# Side-chain substitutions in a minibinder against an Enterococcus DUF2000 protein

The target, a DUF2000 domain-containing protein from an unclassified Enterococcus: MVPEQKCVMLIDEALPIGLIANTTAILGATLGKEFPAGIGSAVYDSNDQEHLGIVNYPIPILKSSEESLSTLRTVLNDERYSSLTVIGFSNIAQTCGSYELYTENMKNTAPEQIHYYGLCLHGSKKLVNKLTGSLSLLR

The 87-residue starting minibinder: GYDFRGIRITKDFAMKYVREEFEDYFTEEQLDDFEEAMELATIIKGTDEIDVEDLLRYIENAEDLLEGAGEDRYELLERVVRKAQAQ

In silico complex, binder last:
Amino acid sequence: MVPEQKCVMLIDEALPIGLIANTTAILGATLGKEFPAGIGSAVYDSNDQEHLGIVNYPIPILKSSEESLSTLRTVLNDERYSSLTVIGFSNIAQTCGSYELYTENMKNTAPEQIHYYGLCLHGSKKLVNKLTGSLSLLR
Amino acid sequence: GYDFRGIRITKDFAMKYVREEFEDYFTEEQLDDFEEAMELATIIKGTDEIDVEDLLRYIENAEDLLEGAGEDRYELLERVVRKAQAQ
């Protein structure tokens, strides 16, 4: 039996609104690639105009902080959580001008020095709730 | 109604009194899951205290709570808070 699934995004609430929006957009792009079955079919309006499919499940955006995101990312390395899909967007990714530079800088950065703007967790509802179920929505 | 805004209790009191007050509504597995979630929340937030609103939010996210505890969850949480504040 496949357990019920849940997806959340945790975002540093102290970020400027444009960076919050950009972070969720980038996390969502990778999420769509990693879970393509979660993108619905095209739909048609009353004039029969086509609208491309969008995600077919909710993605709550939850409040977090830089320090909490860093700690959570470390917690997620525990084998107990290995079934979760974890996507991150960090200061390193945001400030690099090319994917090649991003790749090189990540190789040279200790995990504790990564400053996450956001994390996306997708997997069993039980695990996602254990980690995030107490967090409030970003407003 | 109940107002839990701004009320904080220690992790240890939350774990003790939630187990005591909710034992007739949750299975042993659900109580164990709750305790693990509260440990994780305090580790991730870097604090030994839990906002009661966060506690309520977690309980509301638990799949079986609403059927078993219903409106009682607010009264049960109020009892947890009263016990924690009496310490």

The site lay mostly near the target's C-terminus, where K125, K126, K130 and nearby R80 offered positive charge and a loop ran through G133 to S136. Beside them was a helical patch around S68 and L72. The binder faced this surface mainly with helices 2 and 3.

All structures and outcomes here came from computer prediction, not from bench measurements. Each design added a single substitution to the working design, meaning the best one so far, and was compared with it.

## The C-terminal loop and the helical patch

R57K was likely a large setback. In binder helix 3, R57 had hydrogen-bonded to the backbone of target S134 and rested against S134, L135 and S136. With lysine, the binder could not be placed reliably. The charge was unchanged, so arginine's reach and flat guanidinium group probably mattered.

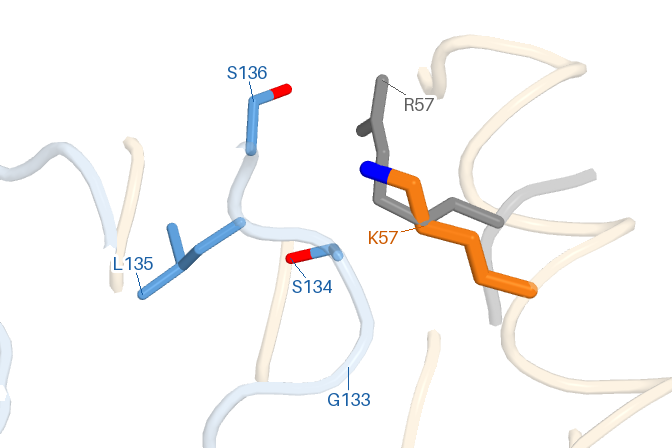
R57K near target G133 to S136, with the old side chain in gray, the new one in orange and target residues in blue. Only one of the repeated predictions is pictured each time, with dashes for its possible hydrogen bonds; the text counts only contacts that most of the models share.

The thing to know about T10K is that it greatly strengthened the predicted interaction. Neither threonine nor lysine at this position in binder strand 1 made lasting contact with the target, so the contacts did not explain the gain. K10 joined the working design.

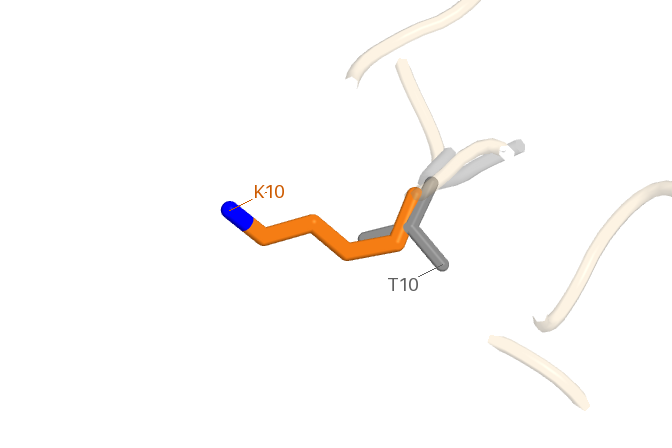
T10K, with no target residue near enough to draw.

Applied to this binder, I44F was predicted to be very detrimental to binding. In helix 2, I44 had nestled against target S68 and L72, its backbone hydrogen-bonded to S68. Phenylalanine touched T71, L72, V75 and L131 but lost S68, which suggested that the ring shifted this end of the helix off its seat.

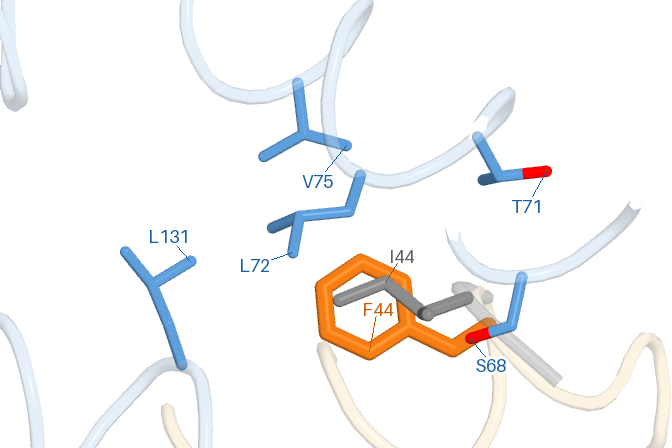
I44F with target S68, T71, L72, V75 and L131.

Here's the takeaway for R57Q: predicted binding deteriorated sharply. Glutamine still touched target S134, but lost arginine's hydrogen bond to that backbone and its contact with L135 and S136. A shorter polar side chain apparently could not span the loop.

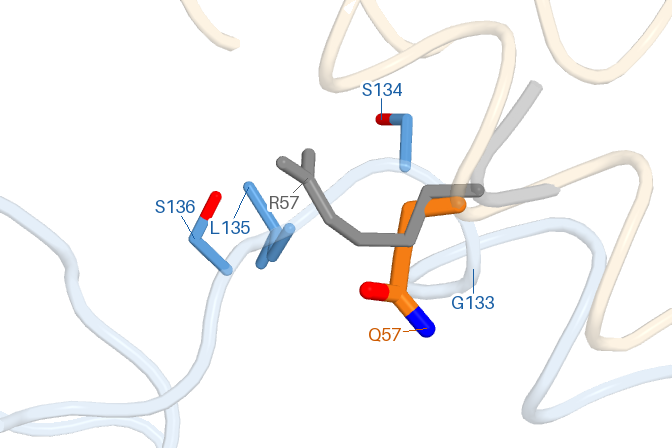
R57Q beside target residues G133 to S136.

R57I was strongly unfavorable for modelled binding. Isoleucine had no side-chain donor to replace arginine's bond to target S134, and no dependable placement emerged. With charged, polar and hydrophobic replacements all faring badly, the loop seemed to need arginine's particular shape and hydrogen bonding.

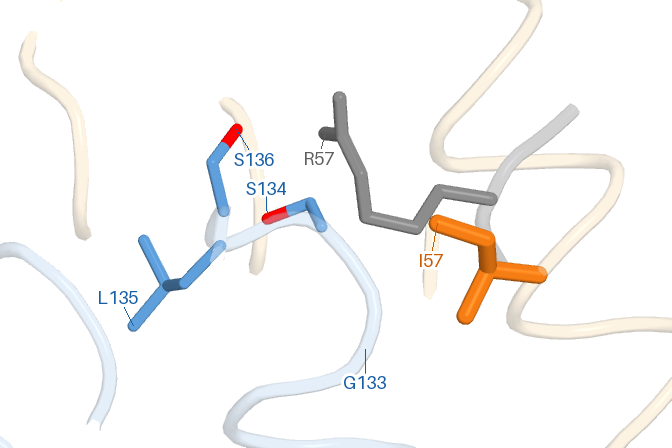
R57I and the target's G133 to S136 loop.

## Around K125, N129 and S134

E63D was likely a setback. In the working design, E63 of binder helix 4 formed a salt bridge with target K125, despite lying near the like-charged target E4. Aspartate kept no consistent contact, probably because it was a methylene too short to reach the lysine.

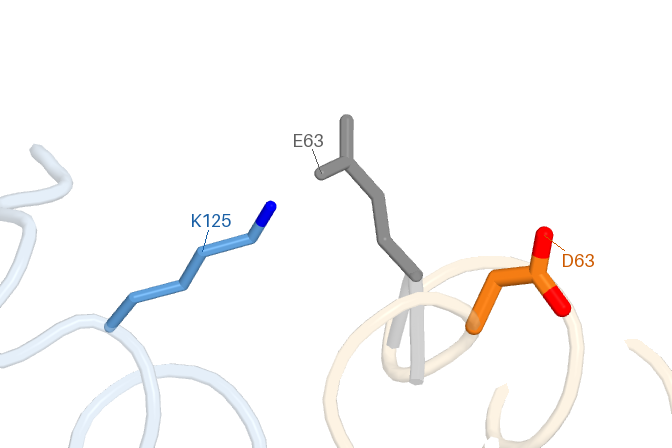
E63D with target K125.

The thing to know about A41M is that it strengthened the modelled interaction. In binder helix 2, A41 had only grazed target S134, whereas methionine settled against it. The longer, flexible side chain plausibly filled spare room beside the loop. The working design now carried K10 and M41.

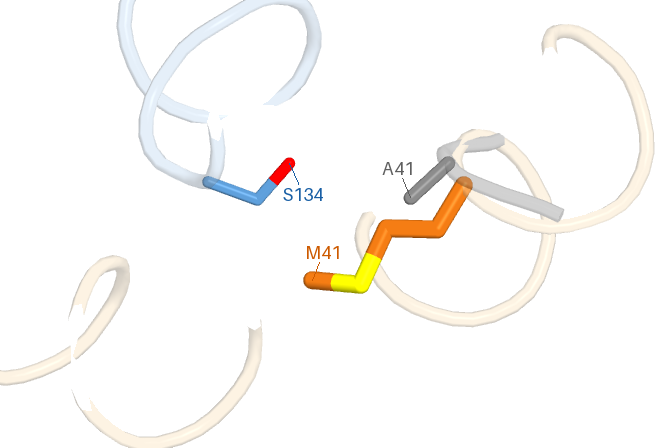
A41M next to target S134.

Applied to this binder, A62N was predicted to be roughly neutral for binding. The loop alanine had just brushed target N129, while asparagine leaned on it and formed a hydrogen bond. That bond may have done little more than replace bonds to water, and A62 stayed.

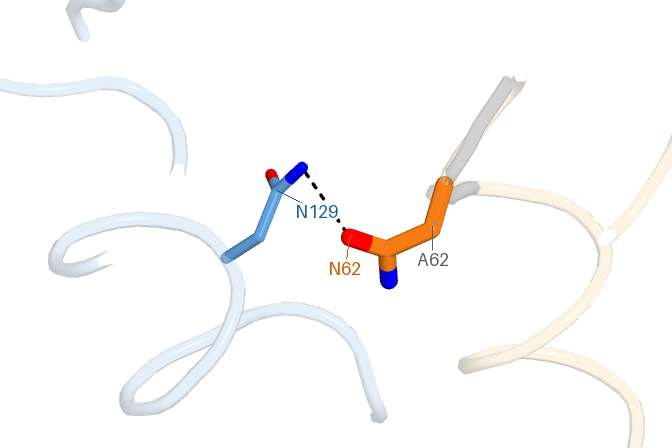
A62N next to target N129.

## The K130 pocket and the binder's supporting positions

Here's the takeaway for L40F: computed binding fell steeply. L40, in binder helix 2, had fitted among target Y81, K130 and L131. Phenylalanine kept those neighbors and added V75, and the backbone of binder N61 gained a hydrogen bond to target N129. The added contacts did not account for the decline, though the rigid ring may have fitted the pocket poorly.

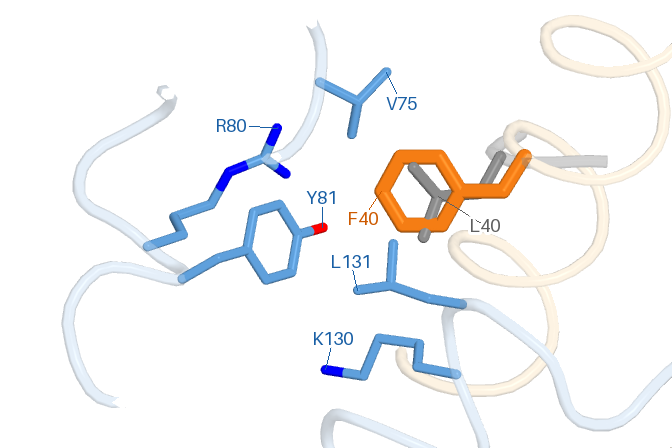
L40F among target V75, R80, Y81, K130 and L131.

A69L was highly unfavorable for predicted binding. Neither side chain at this helix 4 position engaged the target consistently. Leucine may have crowded the binder's own fold, but the contacts offered no explanation.

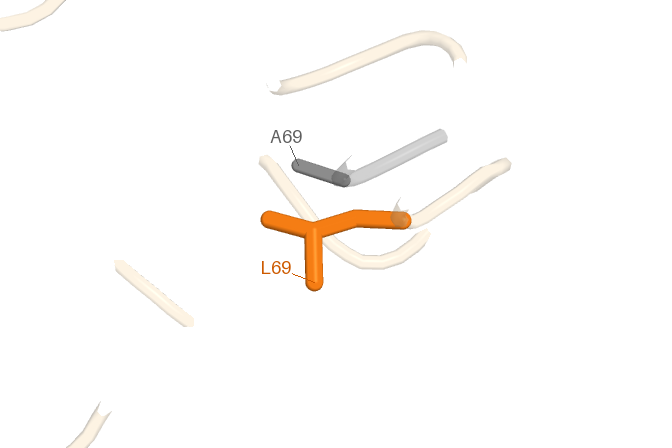
A69L, with the old binder superimposed on the new pose and no target residue within drawing range.

F26L was likely a setback. This binder loop position had no stable target contact with either residue, yet the salt bridge between binder E63 and target K125 disappeared. Removing the ring may have altered the internal packing that positioned the interface.

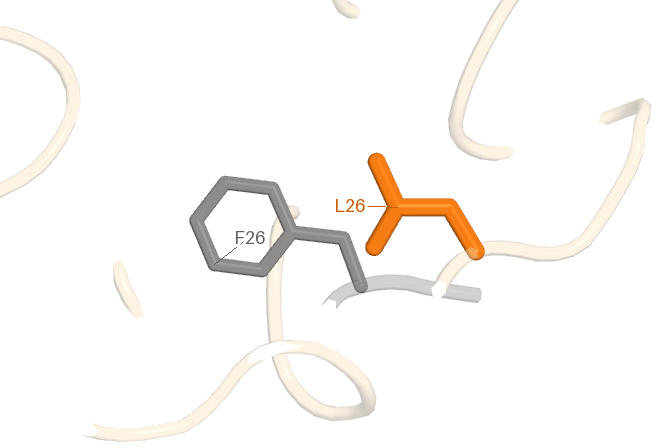
F26L, with no target residue close enough to show.

## Around G133 and K126

The thing to know about Y58G is that it greatly weakened the predicted interaction. Y58, in binder helix 3, had lain against target G133, while glycine only skimmed G133 and S134. A target glycine leaves backbone exposed for a flat ring to cover, and that cover was lost. Glycine may also have loosened the binder's helix.

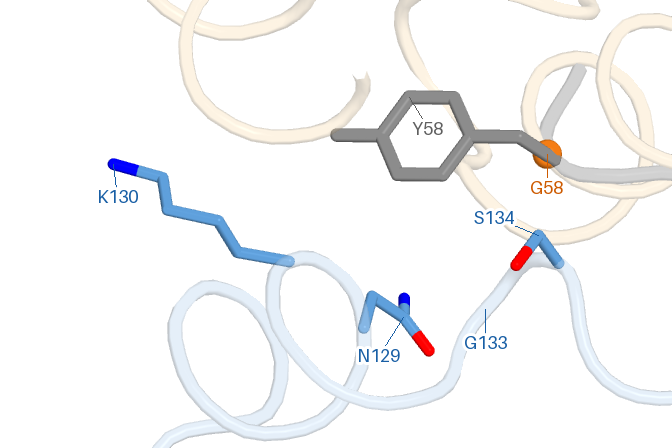
Y58G with target N129, K130, G133 and S134.

Applied to this binder, T27S was expected to be about neutral for binding. Both small hydroxyl residues in this binder loop lacked persistent target contact, and the methyl group seemed dispensable. The working design kept T27.

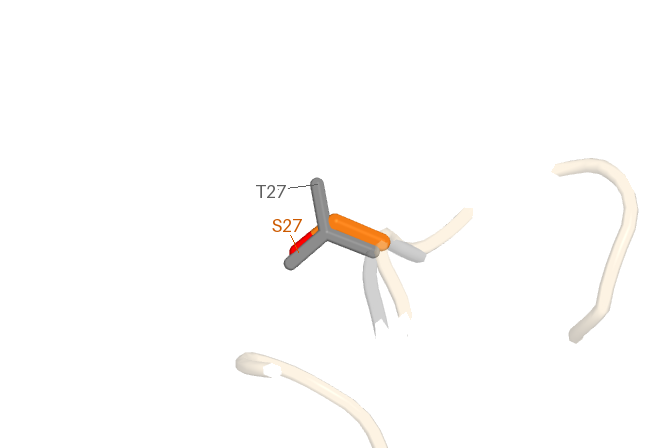
T27S, with no target residue in drawing range.

Here's the takeaway for E29L: modelled binding deteriorated. E29, in binder helix 2, had formed a salt bridge with target K126. Leucine could not pair with that charge and found no regular contact in its place, which likely explained the loss.

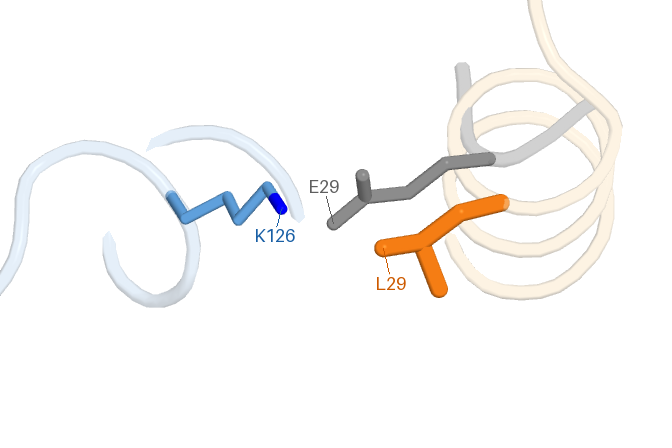
E29L with target K126.

## The surface from T71 to Y81, and the G133 loop

L40W was strongly unfavorable for computed binding. Tryptophan touched target V75, Y81 and L131 and hydrogen-bonded to Y81, but gave up leucine's contact with K130. Binder I44 also came away from target L72. Taken with L40F, this suggested that aromatic bulk was a poor match for a pocket that suited leucine.

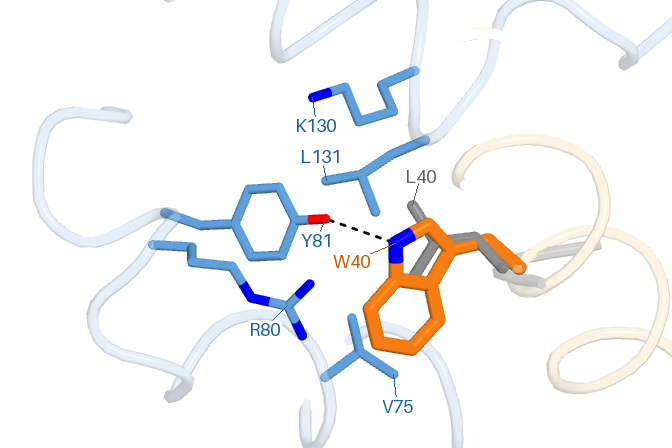
L40W among target V75, R80, Y81, K130 and L131.

E36Y was likely a major setback. In binder helix 2, E36 had formed salt bridges with target R80 and K130 and a hydrogen bond with Y81. Tyrosine hydrogen-bonded to R80 and Y81 and pressed against R80 and K130, while the backbone of binder N61 picked up a bond to target N129. The salt bridges were gone, however, and neutral contacts apparently could not replace them between these positive side chains.

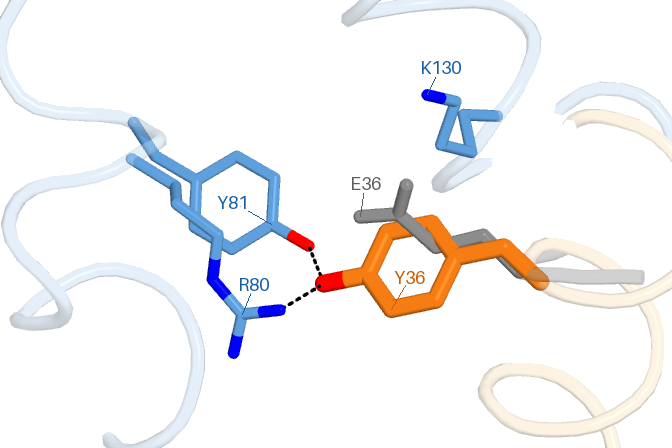
E36Y with target R80, Y81 and K130.

The thing to know about Y58E is that it severely weakened the modelled interaction. Tyrosine had covered target G133, but with glutamate the binder's position became uncertain. Glutamate generally suits a helix better than glycine does, so the loss of the ring was the simplest explanation covering both substitutions.

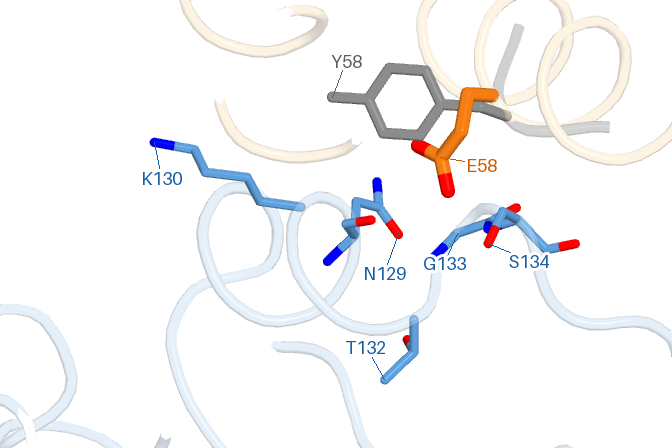
Y58E, superimposed on the earlier design's pose, with target N129, K130, T132, G133 and S134.

Applied to this binder, I43T was predicted to leave binding about where it was. Isoleucine and threonine at this helix 2 position both made only glancing contact with target T71 and V75. Little appeared to depend on hydrophobicity at this edge, and I43 was retained.

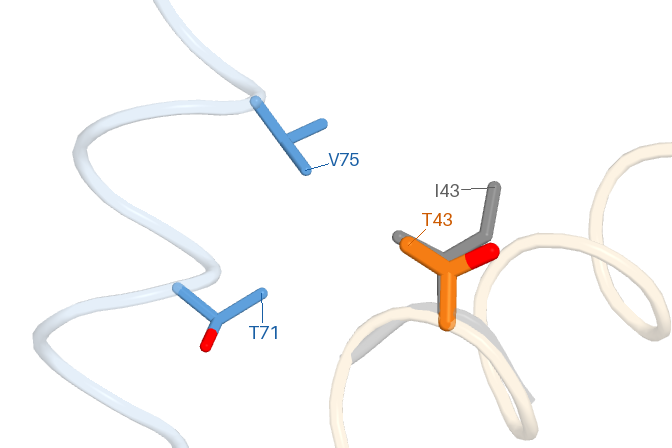
I43T near target T71 and V75.

## What the target favored

The best design overall combined T10K and A41M. It was predicted to bind far better than the starting design, and its interface was modelled with confidence.

Its sequence: GYDFRGIRIKKDFAMKYVREEFEDYFTEEQLDDFEEAMELMTIIKGTDEIDVEDLLRYIENAEDLLEGAGEDRYELLERVVRKAQAQ

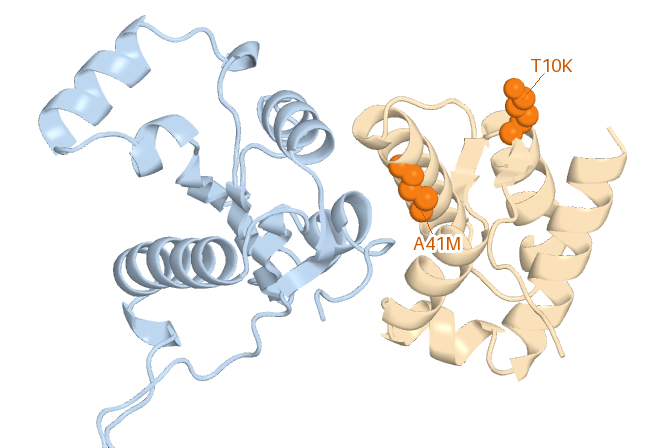
The whole final complex, with the target in pale blue, the binder in pale orange and the side chains changed from the start as orange spheres.

The predictions favored acidic binder residues facing the target's positive patch: E29 with K126, E36 with R80 and K130, and E63, with its full glutamate reach, with K125. Binder D33 also paired with K126 and K130, though it was never varied. Alongside these, the predictions favored aliphatic side chains, with L40 among target Y81, K130 and L131, and I44 against S68 and L72.

At the target's C-terminal loop, the preferred binder residues were arginine at 57 to bond to the S134 backbone, tyrosine at 58 to cover G133, and methionine at 41 to lie against S134. Binder D54 and N61 also touched this loop but went untested. Away from the interface, the predictions favored K10, F26 and A69, while positions 27, 43 and 62 tolerated the substitutions tried.

The changes to avoid, on these predictions, were aromatic rings at 40 or 44, neutralized or shortened acids, and replacements for R57 or Y58. Extra contacts did not reliably improve predicted binding, especially when they came at the cost of an existing salt bridge or hydrogen bond.